# Residue swaps in a minibinder against a DUF424 family protein

The target is a DUF424 family protein from a Nitrososphaerales archaeon.

Target sequence: MRCKILSKVHVIVLSKSRFCVKLITSGDIRMANICDADLLNKTISEGNLVIHISPDYFGEEVVDLDEALKIVEETPILNLAGNNIVSKVIEAKYASPRAVREIGCVKFLMVFKFTHTKAQVKKRRRSAKHKEH

Starting binder sequence: NLERQRNFVKKLAKKHGVEFPPQKEGETEEESYEKLYKVLEKIIAKAKDKKDKEFYKSLLKHIGVILGYNVSLSN

Every structure and binding effect described here is predicted by computation, not measured.

1. The starting binder is the first parent, the design a mutant must beat. Its F8, in helix 1, rests on target I29, I77, F112 and F114. Its L73, in the tail, touches target I51, Y57, F58 and F108 and pairs backbones with H52 and S54. What do F8A and L73F do together?

Prediction: Binding is weaker, and the parent stays. A8 reaches only target F112, while F73 gains target I53 but loses F108 and the backbone pairing. Either the thinner packing or the disturbed tail could be responsible.

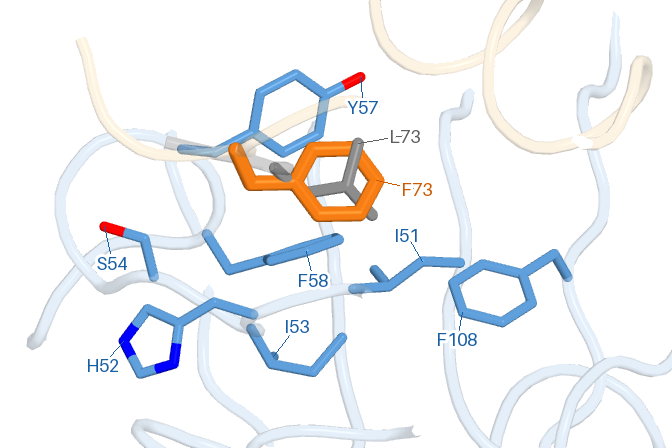
Binder swap L73F, old side chain gray and new orange, with target residues in blue, including I51, Y57, F58 and F108. In every panel, a dashed line is a polar contact in that particular model; the description keeps to bonds found in a majority of the models.

2. Binder K51, in helix 3, only grazes target I24 and T25, while binder L73 sits among target I51, Y57, F58 and F108. How does a mutant with K51V and L73W fare?

Prediction: The pair is expected to hurt and is dropped. V51 stays as peripheral as the lysine. W73 touches target I51, S54, Y57 and F58, but F108 and the backbone pairing are again lost, suggesting that a bulky ring fits here less well than leucine.

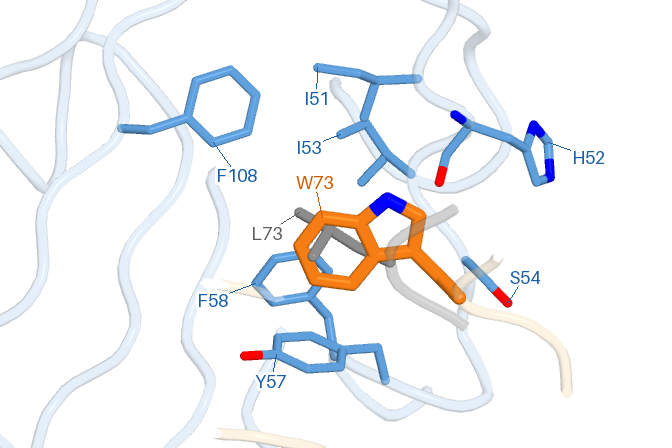
Binder swap L73W near target I51, S54, Y57, F58 and F108.

3. In helix 3, binder F55 covers target I24, T25, S26, I29, M31 and I77. Binder H62 touches target N79, L80 and M110 and hydrogen-bonds to Y57 and the backbone of L80 and L109. What follows from F55Q with H62F?

Prediction: By the model, this mutant is more likely to bind, and it becomes the parent. Q55 hydrogen-bonds to the backbone of target I24 and I29 but covers less surface. F62 trades hydrogen bonds for packing against target Y57, N79, L80, F108, L109 and M110. That largely nonpolar pocket plausibly prefers phenylalanine, though the swaps are not tested apart.

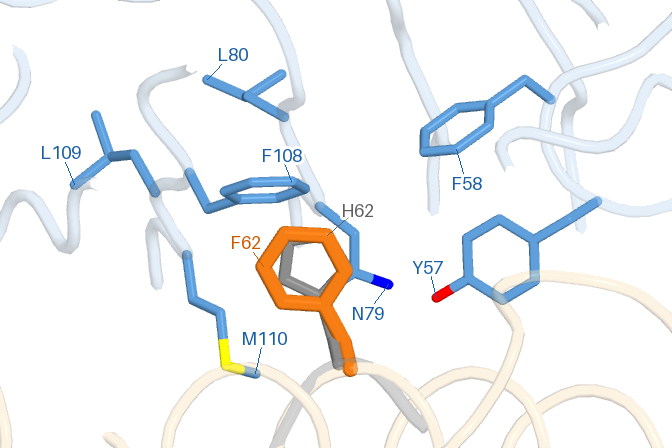
Binder swap H62F among target Y57, N79, L80, F108, L109 and M110.

4. Binder K14, in helix 1, has no lasting target contact. Binder S58, in helix 3, lies against target Y57 and bonds to it through its own backbone. What is the effect of K14A and S58E?

Prediction: Modelled binding weakens, so neither swap is kept. A14 remains out of contact. E58 forms a salt bridge with target K22 and a hydrogen bond with N33, but binder E54 loses its own bridge to that lysine, and binder D52 lets go of target S26. The new glutamate may merely displace existing interactions.

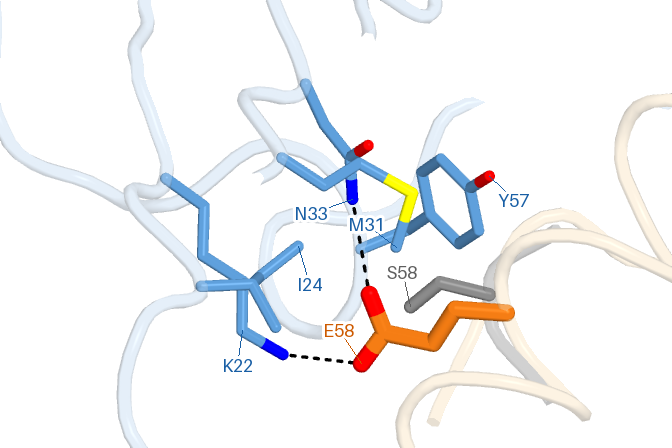
Binder swap S58E with target K22, N33 and Y57.

5. Binder R4, in helix 1, leans on target F112, and binder D52, in helix 3, hydrogen-bonds to target S26. What happens with R4T and D52H?

Prediction: Expected binding is about the same, and the parent is retained. T4 still touches target F112, and H52 exchanges the hydrogen bond for contact with target G27 and D28. Binder K15 also gains a salt bridge to target D28, so gains may offset losses.

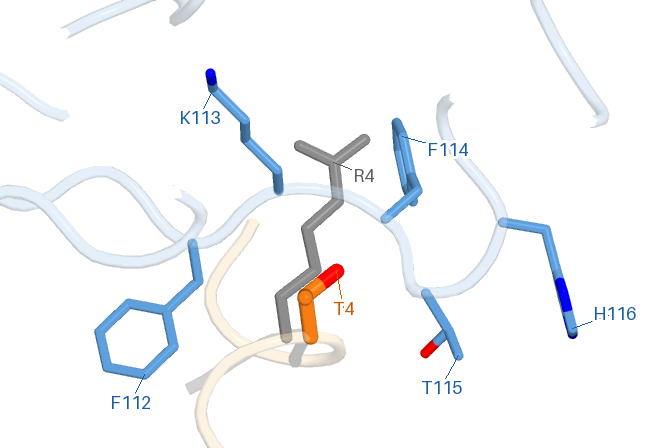
Binder swap R4T beside target F112, K113 and F114.

6. The backbone of binder I66, in helix 3, hydrogen-bonds to target R101, and binder L73 holds the tail against target I51, Y57, F58 and F108. Where do I66K and L73F lead?

Prediction: The mutant is far less likely to bind, by the model, and is discarded. K66 adds a bond to the backbone of target A99. F73 keeps its backbone pairing this time but still loses target F108, and binder L59 loses target M110. The drop exceeds that of mutant 1, which also carries L73F, perhaps because lysine brings positive charge near target R101, although the parents differ too.

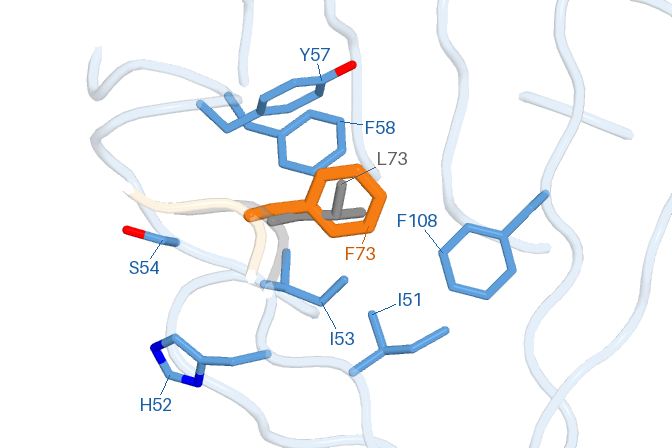
Binder swap L73F with target I51, H52, I53, S54 and F108.

7. Binder I66 has its backbone bond to target R101, while binder S72, in the tail, just brushes target H52. Do I66M and S72Q change anything?

Prediction: Computed binding is essentially unchanged, and the parent stands. M66 spreads over target R101, F108 and M110, and Q72 hydrogen-bonds to the backbone of target V50 and H52. The contacts do not explain why these additions bring no benefit.

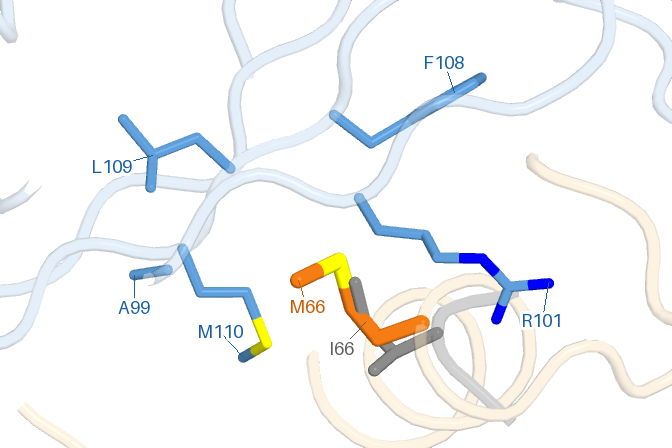
Binder swap I66M near target R101, F108 and M110.

8. Binder N1, at the start of the chain, hydrogen-bonds to the backbone of target M110. Binder Q55 bonds to the backbone of target I24 and I29 and touches I24, S26 and M31. How do N1Q and Q55F compare with the parent?

Prediction: Binding comes out stronger in the model, and both swaps pass into the new parent. Q1 makes no lasting contact, while the restored F55 again covers target I24, T25, S26, I29, M31 and I77. Burying this mostly hydrophobic patch probably outweighs glutamine's hydrogen bonds, though N1Q may contribute.

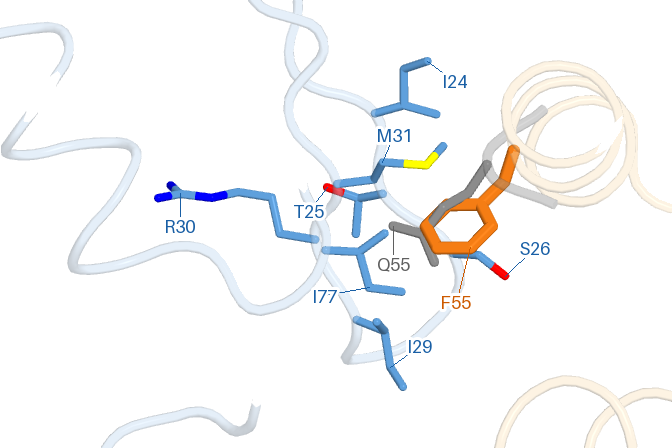
Binder swap Q55F with target I24, S26, I29, M31 and I77.

9. Binder F55 lies on that patch, and one helical turn along, binder L59 touches target M31 and F112. What comes of F55L with L59H?

Prediction: The pair is expected neither to help nor to hurt, and is not adopted. L55 retains the patch except for target I77, while H59 keeps target M31 and F112 and adds M110. A smaller hydrophobic residue seems adequate at 55, at least alongside H59.

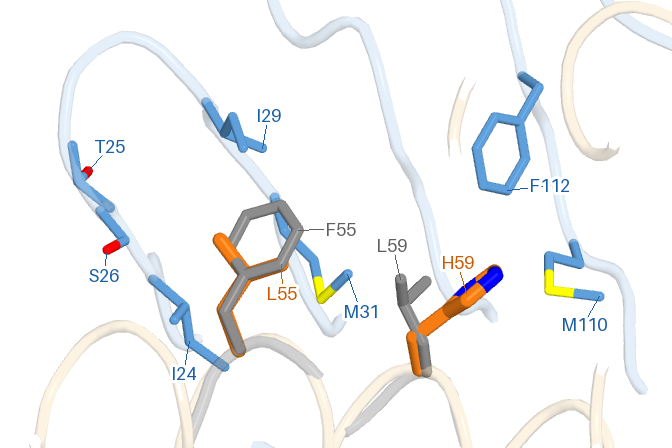
Binder swaps F55L and L59H near target I24, I29, M31, M110 and F112.

10. Binder F8 contacts target I29, I77 and F112, whereas binder L67, in helix 3, scarcely reaches target R101. What do F8I and L67W do?

Prediction: Modelled binding is much weaker, and the parent remains. I8 touches only target F112, and W67 still hardly meets the target. In the tail, binder N70 loses target N48 and L49. As with F8A, the shorter side chain appears unable to span the hydrophobic surface, and the bulky tryptophan may also disturb the binder's own packing.

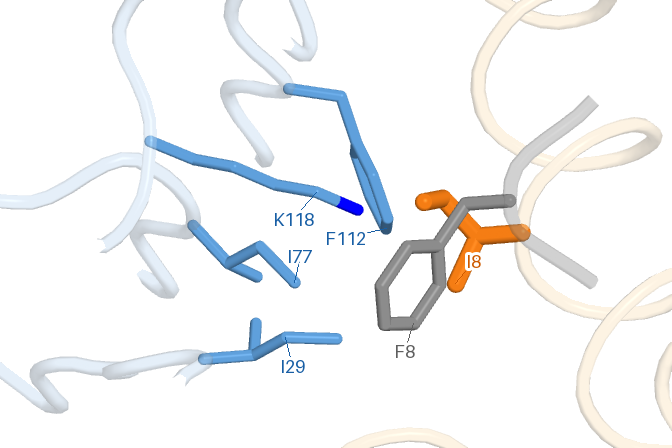
Binder swap F8I facing target I29, I77 and F112.

11. Binder F62 fills the pocket of target Y57, N79, L80, F108, L109 and M110. Binder S74, in the tail, skims target S54, D56 and Y57. What is the result of F62V and S74A?

Prediction: These swaps are expected to hurt and are left behind. V62 reaches only target N79 and M110, while A74 stays marginal. The likely lesson is that this pocket needs size as well as hydrophobicity.

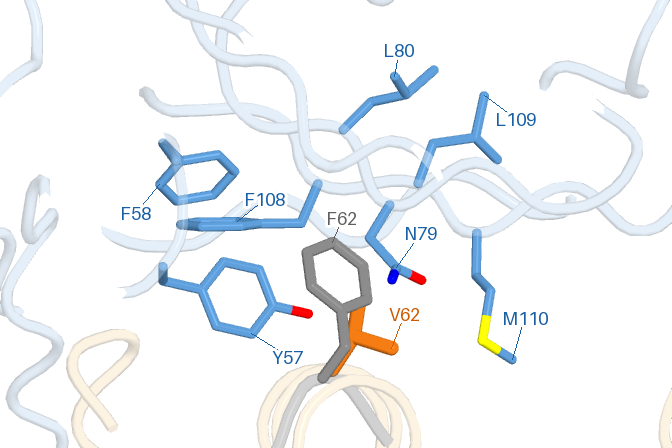
Binder swap F62V among target Y57, N79, L80, F108 and M110.

12. Binder S32, in helix 2, makes no regular contact with the target, and binder K51 only grazes target T25. How does the mutant with S32T and K51Q fare?

Prediction: It is more likely to bind, by the model, and takes over as parent. T32 stays out of contact, while Q51 hydrogen-bonds to the backbone of target T25. A neutral amide suits an exposed strand backbone, making this bond a plausible cause, but an effect of T32 within the binder cannot be excluded.

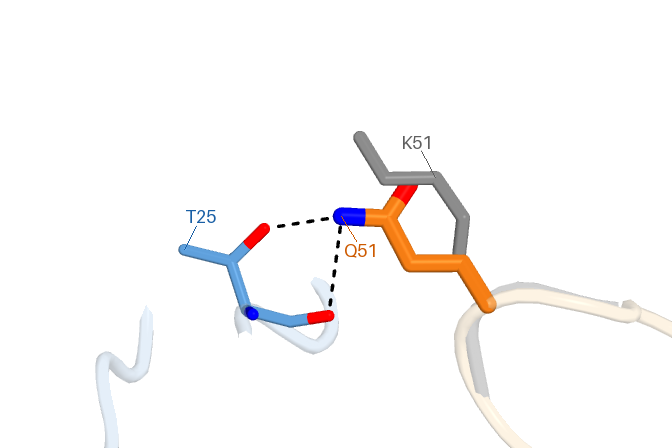
Binder swap K51Q beside target T25.

13. Binder Q1 has no settled partner, and binder L59 rests on target M31 and F112. What follows from Q1N with L59E?

Prediction: Computed binding is weaker, so the parent is kept. N1 bonds to the backbone of target M110 and F112. E59 keeps leucine's neighbours and adds a hydrogen bond to target N79. The cost of placing a charge between nonpolar side chains may exceed what the new bonds repay; histidine, tolerated here in mutant 9, can remain neutral.

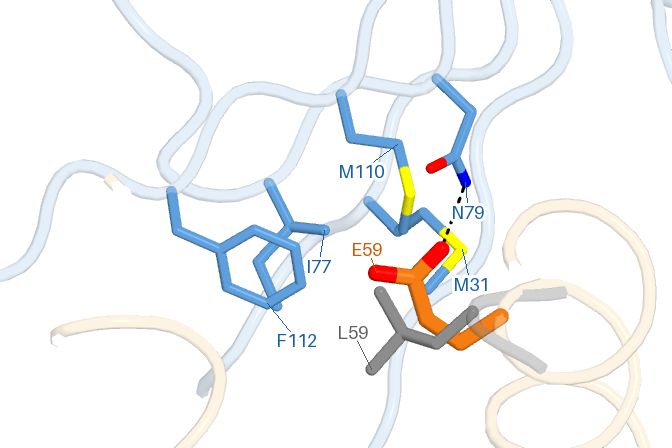
Binder swap L59E with target M31, N79 and F112.

14. Binder Y56, in helix 3, lightly touches target S26, and binder Y69, in the tail, does the same to target L49. What about Y56N and Y69H?

Prediction: The model makes this mutant less likely to bind, and it is set aside. N56 has no lasting contact and H69 remains marginal. Binder V71 gains backbone pairing with target V50 and H52, while binder L73 loses target F108. These shifts give no clear explanation; the tyrosines may support the binder's own shape.

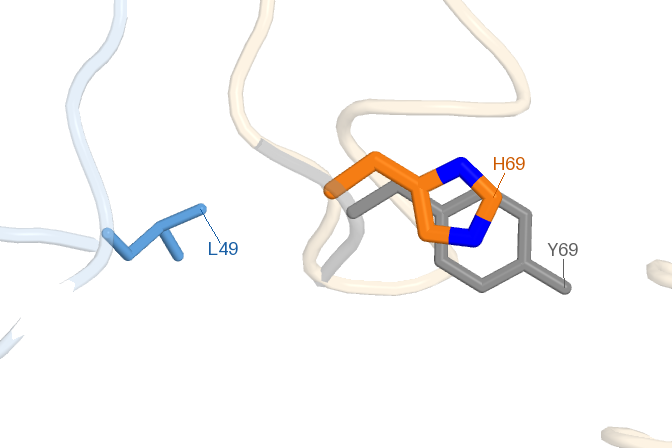
Binder swap Y69H next to target L49.

15. Binder Q51 bonds to the backbone of target T25, and binder F62 occupies the pocket around target Y57, L80 and F108. What happens with Q51E and F62H?

Prediction: Weaker binding is expected, and neither swap carries forward. E51 loses the bond to target T25. H62 recovers its original hydrogen bonds but gives up packing against target Y57, F108 and L109. Either loss could matter, and the result agrees with mutants 3 and 12.

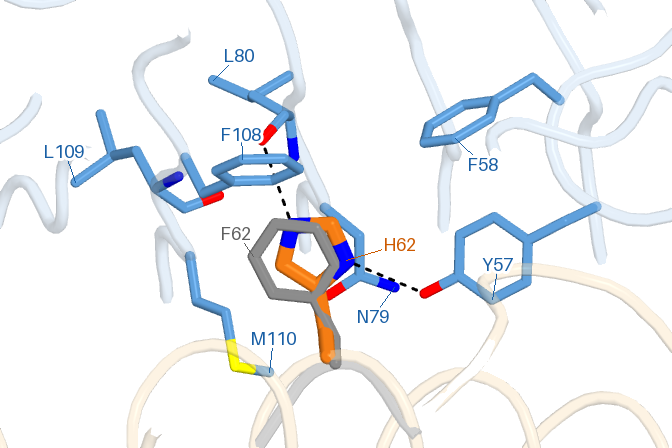
Binder swap F62H among target Y57, L80, F108, L109 and M110.

16. Binder Q1 lacks a steady partner, while binder Q51 reaches the backbone of target T25. What is the effect of Q1Y and Q51N?

Prediction: The combination is expected to hurt, leaving the parent in place. Y1 finds target A99, but N51 loses the hydrogen bond to target T25. Asparagine offers the same amide on a shorter arm, so reach may matter, though the tyrosine could share the blame.

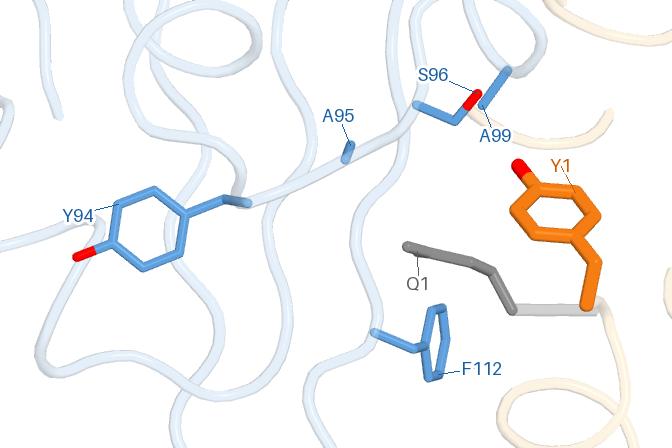
Binder swap Q1Y near target Y94, A99 and F112.

The best design overall is mutant 12, which differs from the start by N1Q, S32T, K51Q and H62F. Its predicted binding is far stronger than the starting binder's, and its interface is modelled with confidence.

Final binder sequence: QLERQRNFVKKLAKKHGVEFPPQKEGETEEETYEKLYKVLEKIIAKAKDKQDKEFYKSLLKFIGVILGYNVSLSN

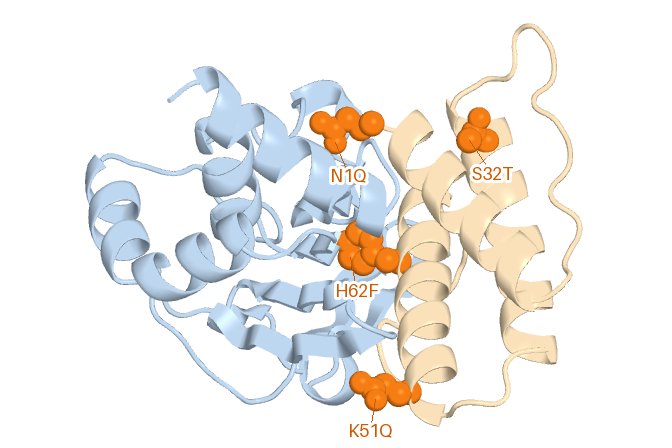
The final complex, with the target pale blue, the binder pale orange and side chains that differ from the start as orange spheres.

The predictions favor a binder that lays hydrophobic side chains from helix 3 across the target's strands, although paired swaps make each single preference an inference. At binder position 62, phenylalanine appears to suit the pocket around target Y57, L80, F108 and M110 better than histidine or valine. Position 55 favors phenylalanine over target I24, I29 and M31, with leucine a possible substitute, and position 59 an uncharged residue against target M31 and F112.

Around this core, the predictions favor keeping binder F8 across target I29, I77 and F112, and binder L73 where it can both touch target F108 and pair backbones with H52 and S54. At the polar edge, they favor binder Q51 reaching the backbone of target T25 and binder E54 bridging to target K22.

The changes they discourage are smaller side chains at binder positions 8 and 62, aromatic rings at 73, glutamate at 58 or 59, and possibly lysine at 66, tryptophan at 67 or removal of the tyrosines at 56 and 69. Extra hydrogen bonds alone do not reliably strengthen predicted binding, especially when they displace an existing partner or bring charge onto a nonpolar surface.